The target is the calpain-2 catalytic subunit from Acanthomorphata.

Target sequence: MDPNEVDPHFKHLFIKISGNDSEISPFELQEILNDVMKKRLDVKTDGFSLQTCRQIVGLMDRDGTSKLGLLEFHALWTKIQKYLDIFRRHDSDSSGTMSSHELREALTEAGFQVNSDVIQEVVGHYADAHYAIDFDSFIGCLVRLETLFKMFKTLDKKNSGKIVLDIQQWVCLAIN

Starting binder sequence: LEELYRQYQMNTAFLEVVVERELKEVKKLIEENPGDEELKARLIERIRETIKEAFPYEPELREKYRRKVKKELQ

Computed backbone of the complex, before any changes:
């Protein structure tokens, strides 16, 4: 995406919030996202963790700086808007949370085809004791899934649906 | 329709966060430089310009943040 194709208004305000280096760190992203969520977006969140924000930056960072520039932040913003819409459509009781029972459909709408075993793992890691998923956990699982699928696709050069990993490759996937 | 409204809500929330963060920064700089009335005047004008840029079509939000500037900085 060409930087000149971003709305100049958005560009100017991004520069004001990004400071001297015109890039946003994971810590700054955490503050911005949590402040935005406080502005009454009809979702529950315990707050985006720094770990989640590091994972977001790792997913969106195209130049290896471990920070988000204008284009990367604009792309993230668009992605979060899409995910907020999906999340709200699966909050049928207006609780501000999504039930784990709706997770497969929500993941499908977000672009992820996963089987029942994957759904069980995601519920175990991202849902609370009442099997509800708040918005920051929903984003966290989507970011993690996208990262894993992209890494698998990079390694699966023959598009076979299977890869052979040595221990170092496995550790890189698991830690990420 | 609901998707467009949510996009508007989220974009407006982002712009409010931008204004609030600049207000906090301006307040800190004024407090760190007591007696520098020229700096204070420049910083107040800076936040007023940001409010205009953030809310070109939202007069209620412009007024909300203009009052906040007056209350907290003047």
């Amino acid at each position: 995406m060409d930087p000149n194709e971003v709305d100049p208004h958005f560009k100017h305000l991004f520069i004001k919030i990004s400071g001297n280096d015109s890039e946003i760190s994971p810590f700054e992203l955490q503050e911005i996202l949590n402040d935005v969520m406080k502005k009454r977006l009809d979702v529950k969140t315990d707050g985006f963790s720094l770990q989640t924000c590091r994972q977001i930056v790792g997913l969106m960072d195209r130049d290896g700086t471990s920070k988000l520039g204008l284009l990367e932040f604009h792309a993230l913003w668009t992605k979060i808007q899409k995910y907020l819409d999906i999340f709200r459509r699966h909050d049928s009781d207006s609780s501000g949370t999504m039930s784990s029972h709706e997770l497969r459909e929500a993941l499908t709408e977000a672009g992820f085809q996963v089987n029942s075993d994957v759904i069980q793992e995601v519920v175990g890691h991202y849902a609370d004791a009442h099997y509800a998923i708040d918005f920051d956990s929903f984003i966290g699982c989507l970011v993690r899934l996208e990262t894993l699928f992209k890494m698998f696709k990079t390694l699966d050069k023959k598009n076979s649906g299977k890869i052979v990993l040595d221990i170092q490759q496995w550790v890189c996937l698991a830690i990420n | 329709l609901e998707e467009l409204y949510r996009q508007y809500q989220m974009n407006t929330a982002f712009l409010e966060v931008v204004v609030e963060r600049e207000l906090k920064e301006v307040k800190k700089l004024i407090e760190e430089n007591p007696g520098d009335e020229e700096l204070k005047a420049r910083l107040i004008e800076r936040i007023r310009e940001t409010i205009k840029e953030a809310f070109p079509y939202e007069p209620e939000l412009r007024e909300k943040y203009r009052r906040k500037v007056k209350k907290e900085l003047q």

Every structure and binding outcome here is a computational prediction, and none comes from an assay.

In round 1, is it correct to say that the binder with R6N and R21Y outperforms the parent sequence, here the starting design?

Prediction: Correct, and both mutations carry forward. On the binder's first helix, R6 paired with target D85 but sat near the like-charged R88; neutral N6 hydrogen-bonds to both. Y21 trades contact with target I17 and a salt bridge to E31 for hydrogen bonds to D35 and the E31 backbone. Relieved repulsion and the new bonds may both help.

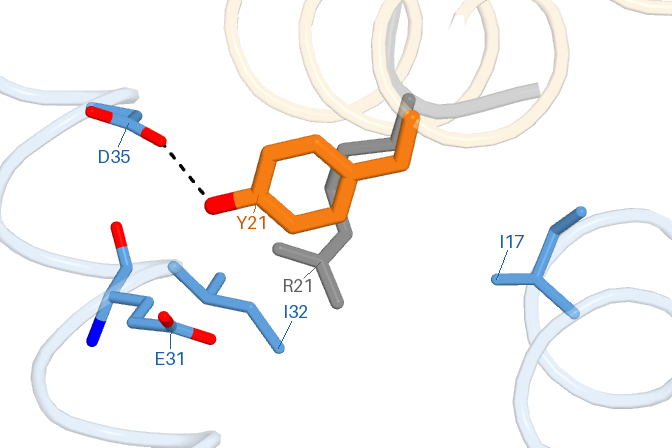
R21Y near target I17, E31, I32 and D35, with the old side chain gray, the new one orange and target residues blue. These views use one predicted model apiece and draw its polar contacts as dashes; the text counts only contacts that most of the models share.

In round 2, are Q9L and K24R neutral for binding?

Prediction: No, they are beneficial, and both are kept. L9 rests against target loop residue R40, as glutamine did. K24 had no lasting partner, whereas R24 forms a salt bridge with target E31, plausibly replacing the one given up earlier. Binder N6 also swaps its bond to target D85 for one to R40.

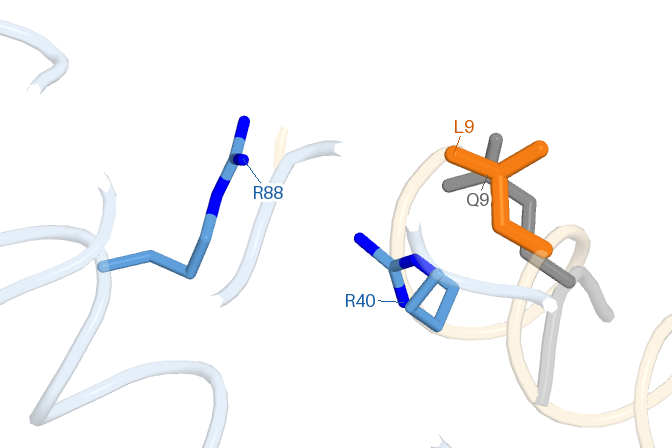
Q9L beside target R40 and R88.

In round 3, do E16Y and V17H reduce affinity?

Prediction: Yes, affinity seems to fall sharply, so the parent sequence stands. Y16 still touches target K39 but cannot form glutamate's salt bridge. H17 gains a hydrogen bond to target D35 while losing valine's contact with V36, and binder M10 loses target V36, M37 and R40. The new bond may be poor compensation for disturbed packing.

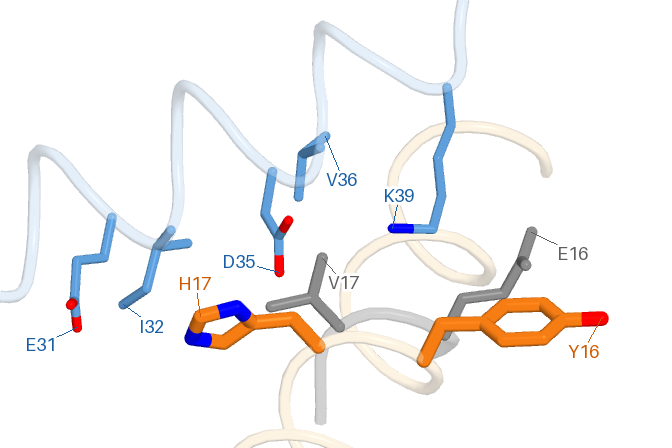
V17H and E16Y among target E31, I32, D35, V36 and K39.

In round 4, do L15A and V18A favor binding or disfavor it?

Prediction: They favor it, and join the parent sequence. Both alanines still reach target L13, though position 18 gives up K16 and I17. Binder Y21 and E22 now lie against target I17 and K16, respectively. Smaller side chains may let the helix settle more comfortably.

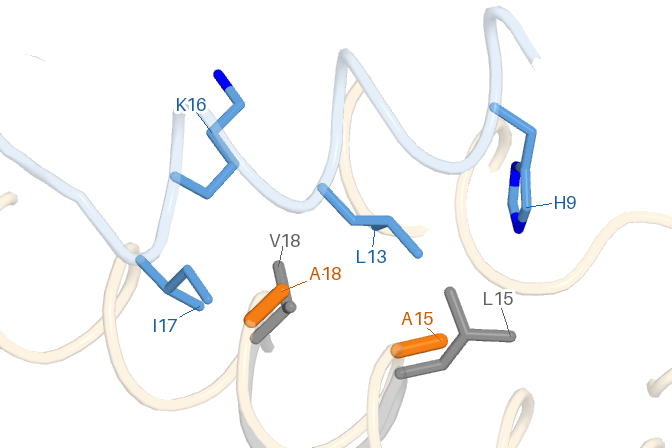
V18A and L15A facing target H9, L13, K16 and I17.

In round 5, is the variant with E16Q and E53Y a stronger or weaker binder?

Prediction: Neither; it is about on par, and is not adopted. Q16 touches target K39 without the salt bridge. On the second helix, E53 made a backbone hydrogen bond to target H9; Y53 bonds to the P8 and H9 backbone and leans against H9 and H12. Gain and loss may cancel, or both may be minor.

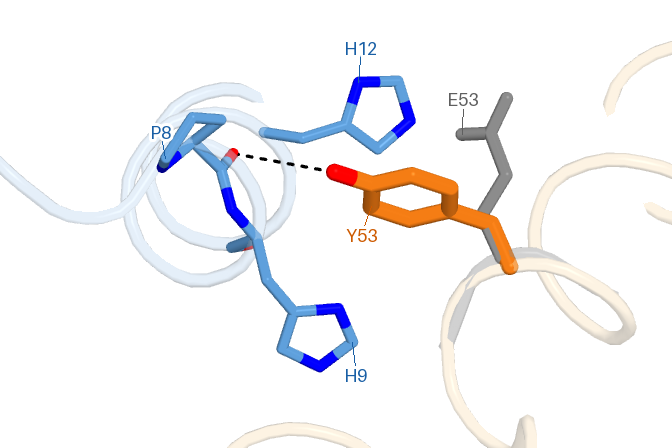
E53Y beside target P8, H9 and H12.

In round 6, does the variant with E3H and V17R outperform the parent sequence?

Prediction: No, it underperforms badly and is dropped. H3 loses glutamate's salt bridge to target R89 and only grazes D85. R17 pairs with target E31 and D35 but leaves V36, while binder E16 loses its bridge to target K39. Attractive charges at 17 seem unable to offset these losses.

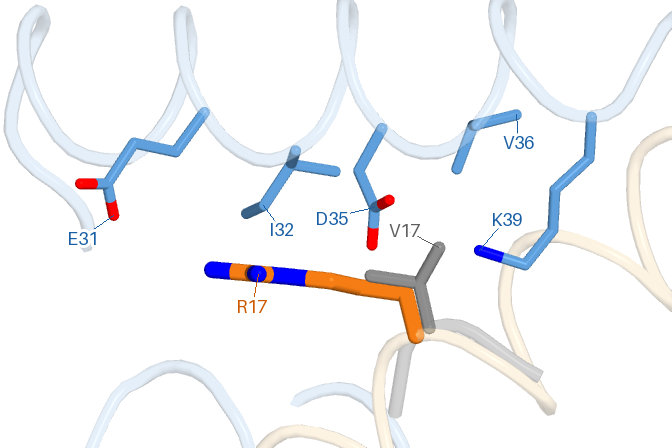
V17R among target E31, I32, D35, V36 and K39.

In round 7, is it correct to say that E25R and E45R improve binding?

Prediction: Incorrect; performance is on par, and neither is kept. Neither glutamate had a consistent target partner. R25 adds a hydrogen bond to the backbone of target K16, while R45, on the second helix, finds none. A bond at the rim may be worth little because water competes for it.

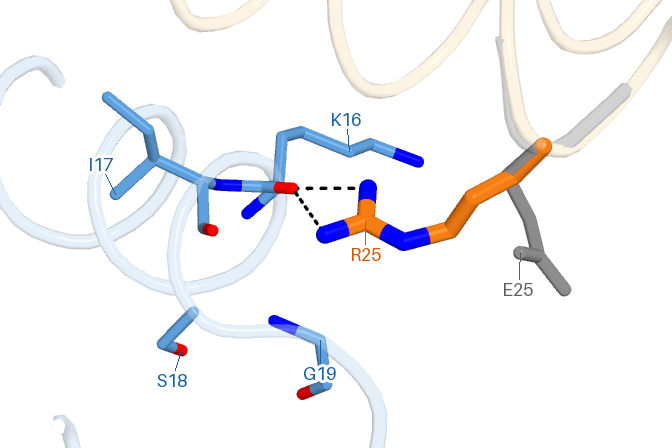
E25R near target K16, I17, S18 and G19.

In round 8, are L9D and N11D neutral for binding?

Prediction: No, they are detrimental, and are discarded. D9 gives up leucine's contact with target R40 and merely brushes L41. D11 keeps asparagine's hydrogen bonds to target W77 and Q81, but placing a charge beside that tryptophan may cost energy as water is stripped away. Binder E3 also loses its bridge to target R89.

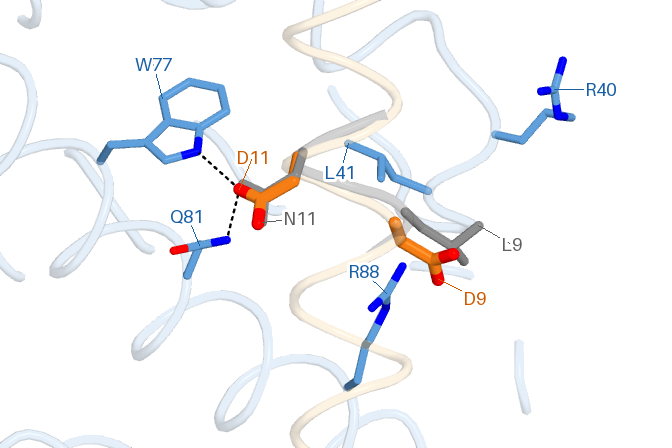
N11D and L9D near target R40, L41, W77, Q81 and R88.

In round 9, do E25R and E53Y reduce affinity?

Prediction: No, affinity seems steady, and the parent sequence remains. R25 again reaches the backbone of target K16, and Y53 adds packing against target H9 and H12. With binder E16 intact this time, the tyrosine still brings no evident gain, suggesting these peripheral contacts matter little.

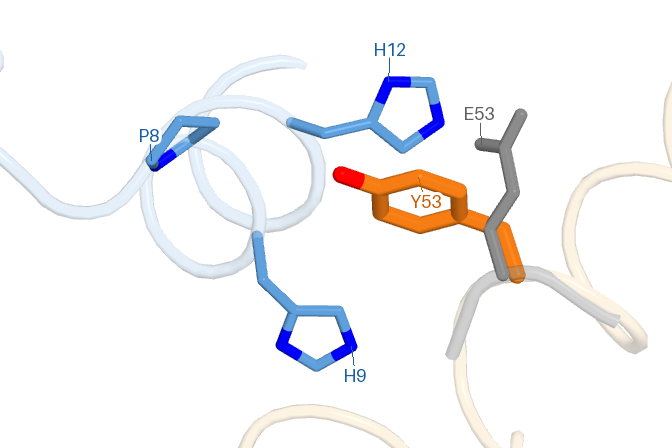
E53Y against target P8, H9 and H12.

In round 10, do E3R and V17W favor binding or disfavor it?

Prediction: They strongly disfavor it, and are set aside. R3 pairs with target D85 but faces the like-charged R89, reversing glutamate's situation. W17 spreads across target I17, E31, I32 and D35 yet loses V36, and binder M10 loses target M37 and R40. Histidine, arginine and tryptophan at 17 all accompany steep declines, which suggests limited room, though none was tried alone.

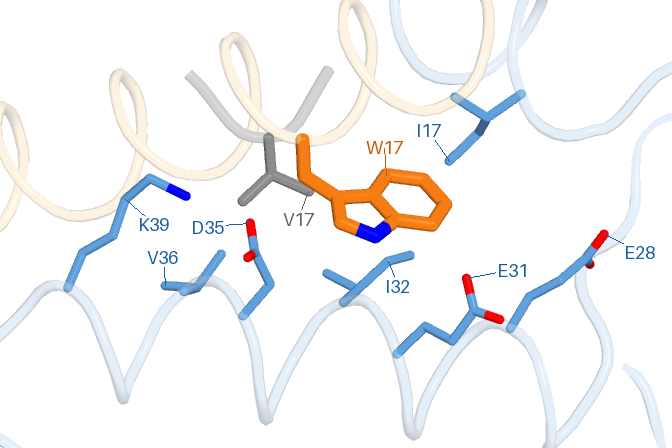
V17W among target I17, E31, I32, D35 and V36.

In round 11, is the variant with L9K and F14E a stronger or weaker binder?

Prediction: Much weaker, and it goes no further. The model cannot place it reliably, so its contacts are unknown. F14 sat in a hydrophobic pocket of target F10, L13, I17, F73 and W77, where a carboxylate would probably be costly. Lysine at 9 could also repel target R40, which leucine touched.

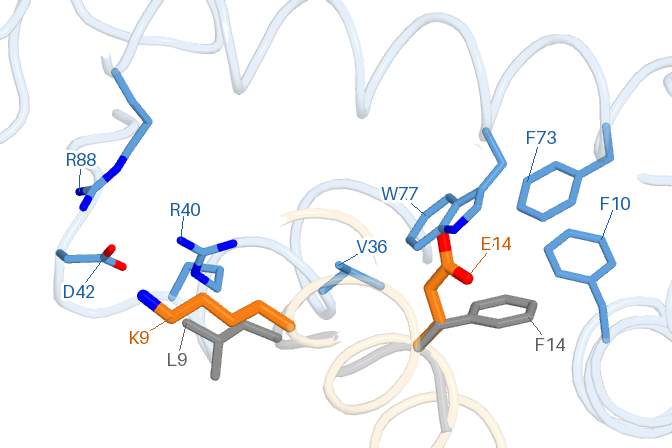
F14E and L9K, overlaid on the parent pose, near target F10, R40, F73 and W77.

In round 12, does the variant with Q7N and E16H outperform the parent sequence?

Prediction: No, it falls far short and is rejected. The binder shifts position: Q7 only skimmed target Q81 and D85, but N7 hydrogen-bonds to the D61 backbone. H16 loses target K39 altogether. Since E16Q gave up that salt bridge without a net penalty, the missing bridge alone is an unlikely explanation.

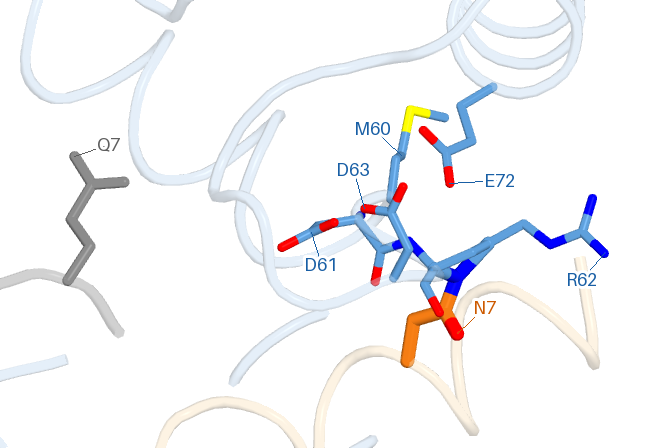
Q7N near target M60, D61 and R62, with the old binder overlaid on the new pose.

In round 13, is it correct to say that M10K and E22N improve binding?

Prediction: Incorrect; the variant does far worse and is left behind. No trustworthy binding arrangement emerges. M10 nestled among target V36, M37, R40, W77 and L84, a largely nonpolar site that probably resists lysine's charge. Asparagine at 22 also removes the charge that paired with target K16.

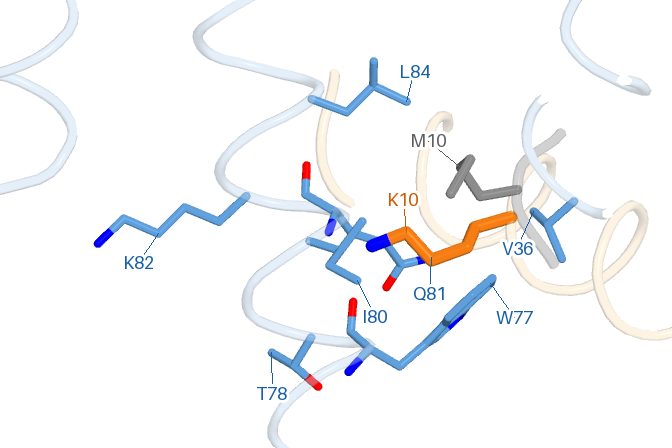
M10K, overlaid on the parent pose, near target V36, W77, I80, Q81 and L84.

In round 14, are N6H and A15M neutral for binding?

Prediction: No, they are very detrimental, and neither is retained. H6 keeps the hydrogen bond to target R40 and adds contact with R88; M15 touches target H9 as well as L13. Binder Y21 loses its bond to the target's E31 backbone. Crowding is possible, but the contacts do not explain so large a drop.

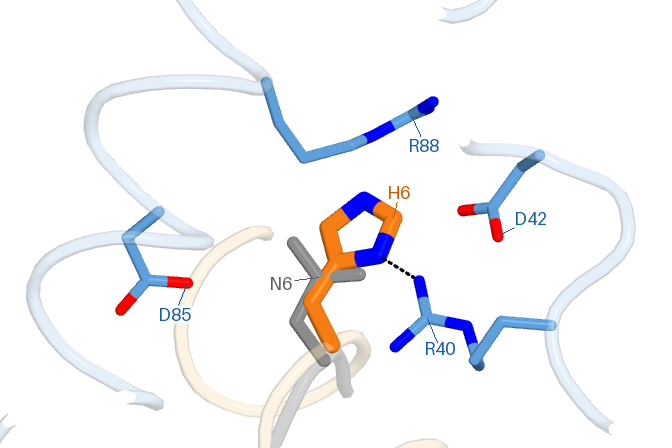
N6H among target R40, D42, D85 and R88.

In round 15, do F14L and A18Y reduce affinity?

Prediction: Yes, affinity seems to decrease, so the parent sequence holds. L14 stays in the pocket, gaining target V36 but losing F73. Y18 extends beyond target L13 to K16 and I17, while binder Y21 and E22 lose their packing there. A less well filled pocket, bulk at 18, or both could be responsible.

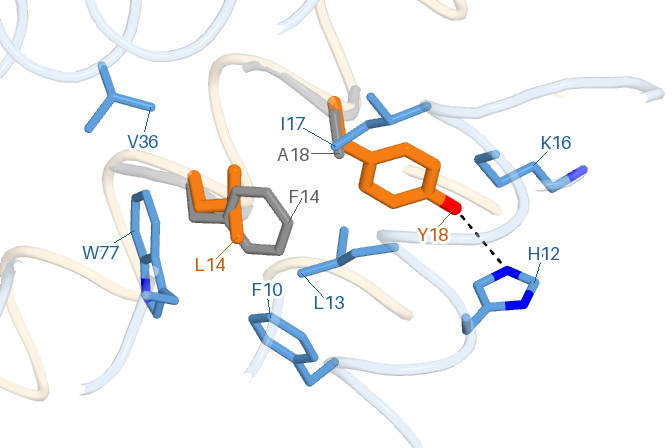
F14L and A18Y near target F10, L13, K16, I17, V36 and W77.

In round 16, do A15T and E22D favor binding or disfavor it?

Prediction: Neither, it seems, and they are not taken up. T15 preserves the contact with target L13, and the shorter D22 keeps the salt bridge to target K16. These conservative mutations appear tolerated, although binder Y21 loses some contact with target E31 and D35.

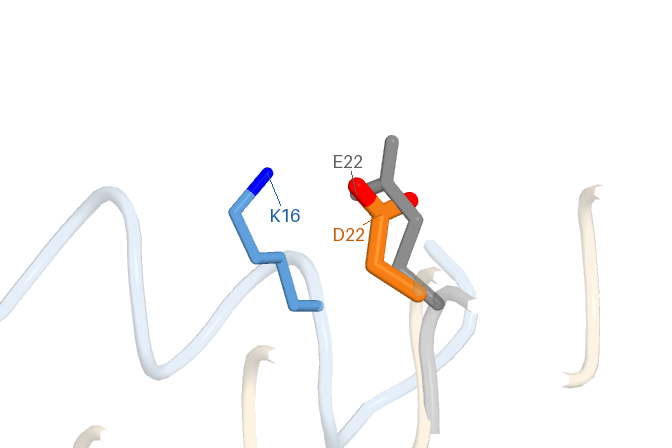
E22D beside target K16.

The best design is the one from round 4, carrying R6N, Q9L, L15A, V18A, R21Y and K24R. It is predicted to bind far better than the start, with a confidently modelled interface.

Final binder sequence: LEELYNQYLMNTAFAEVAVEYELREVKKLIEENPGDEELKARLIERIRETIKEAFPYEPELREKYRRKVKKELQ

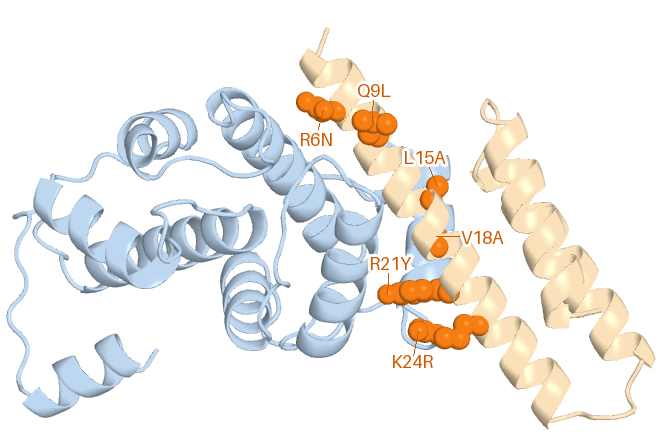
The final complex, with the target pale blue, the binder pale orange and the mutated side chains as orange spheres.

So what does this target want? With the caution that mutations came in pairs, the predictions favor a helix anchored by nonpolar side chains: binder M10 against target V36, M37, W77 and L84, and binder F14 in the pocket lined by target F10, F73 and W77. They favor compact residues nearby, with valine at 17 against target V36 and alanines at 15 and 18 against target L13; threonine also seems acceptable at 15.

Around that core, the favored design has neutral hydrogen bonders at 6 and 11, leucine at 9 against target R40, and Y21 and R24 addressing target D35 and E31. Acidic residues at 3, 16 and 22 meet target R89, K39 and K16, though the bridge from 16 may be dispensable. The predictions argue against charge at 9, 10, 11 and 14 and against bulk at 15, 17 and 18, and they show little reward for extra rim contacts from 25 or 53.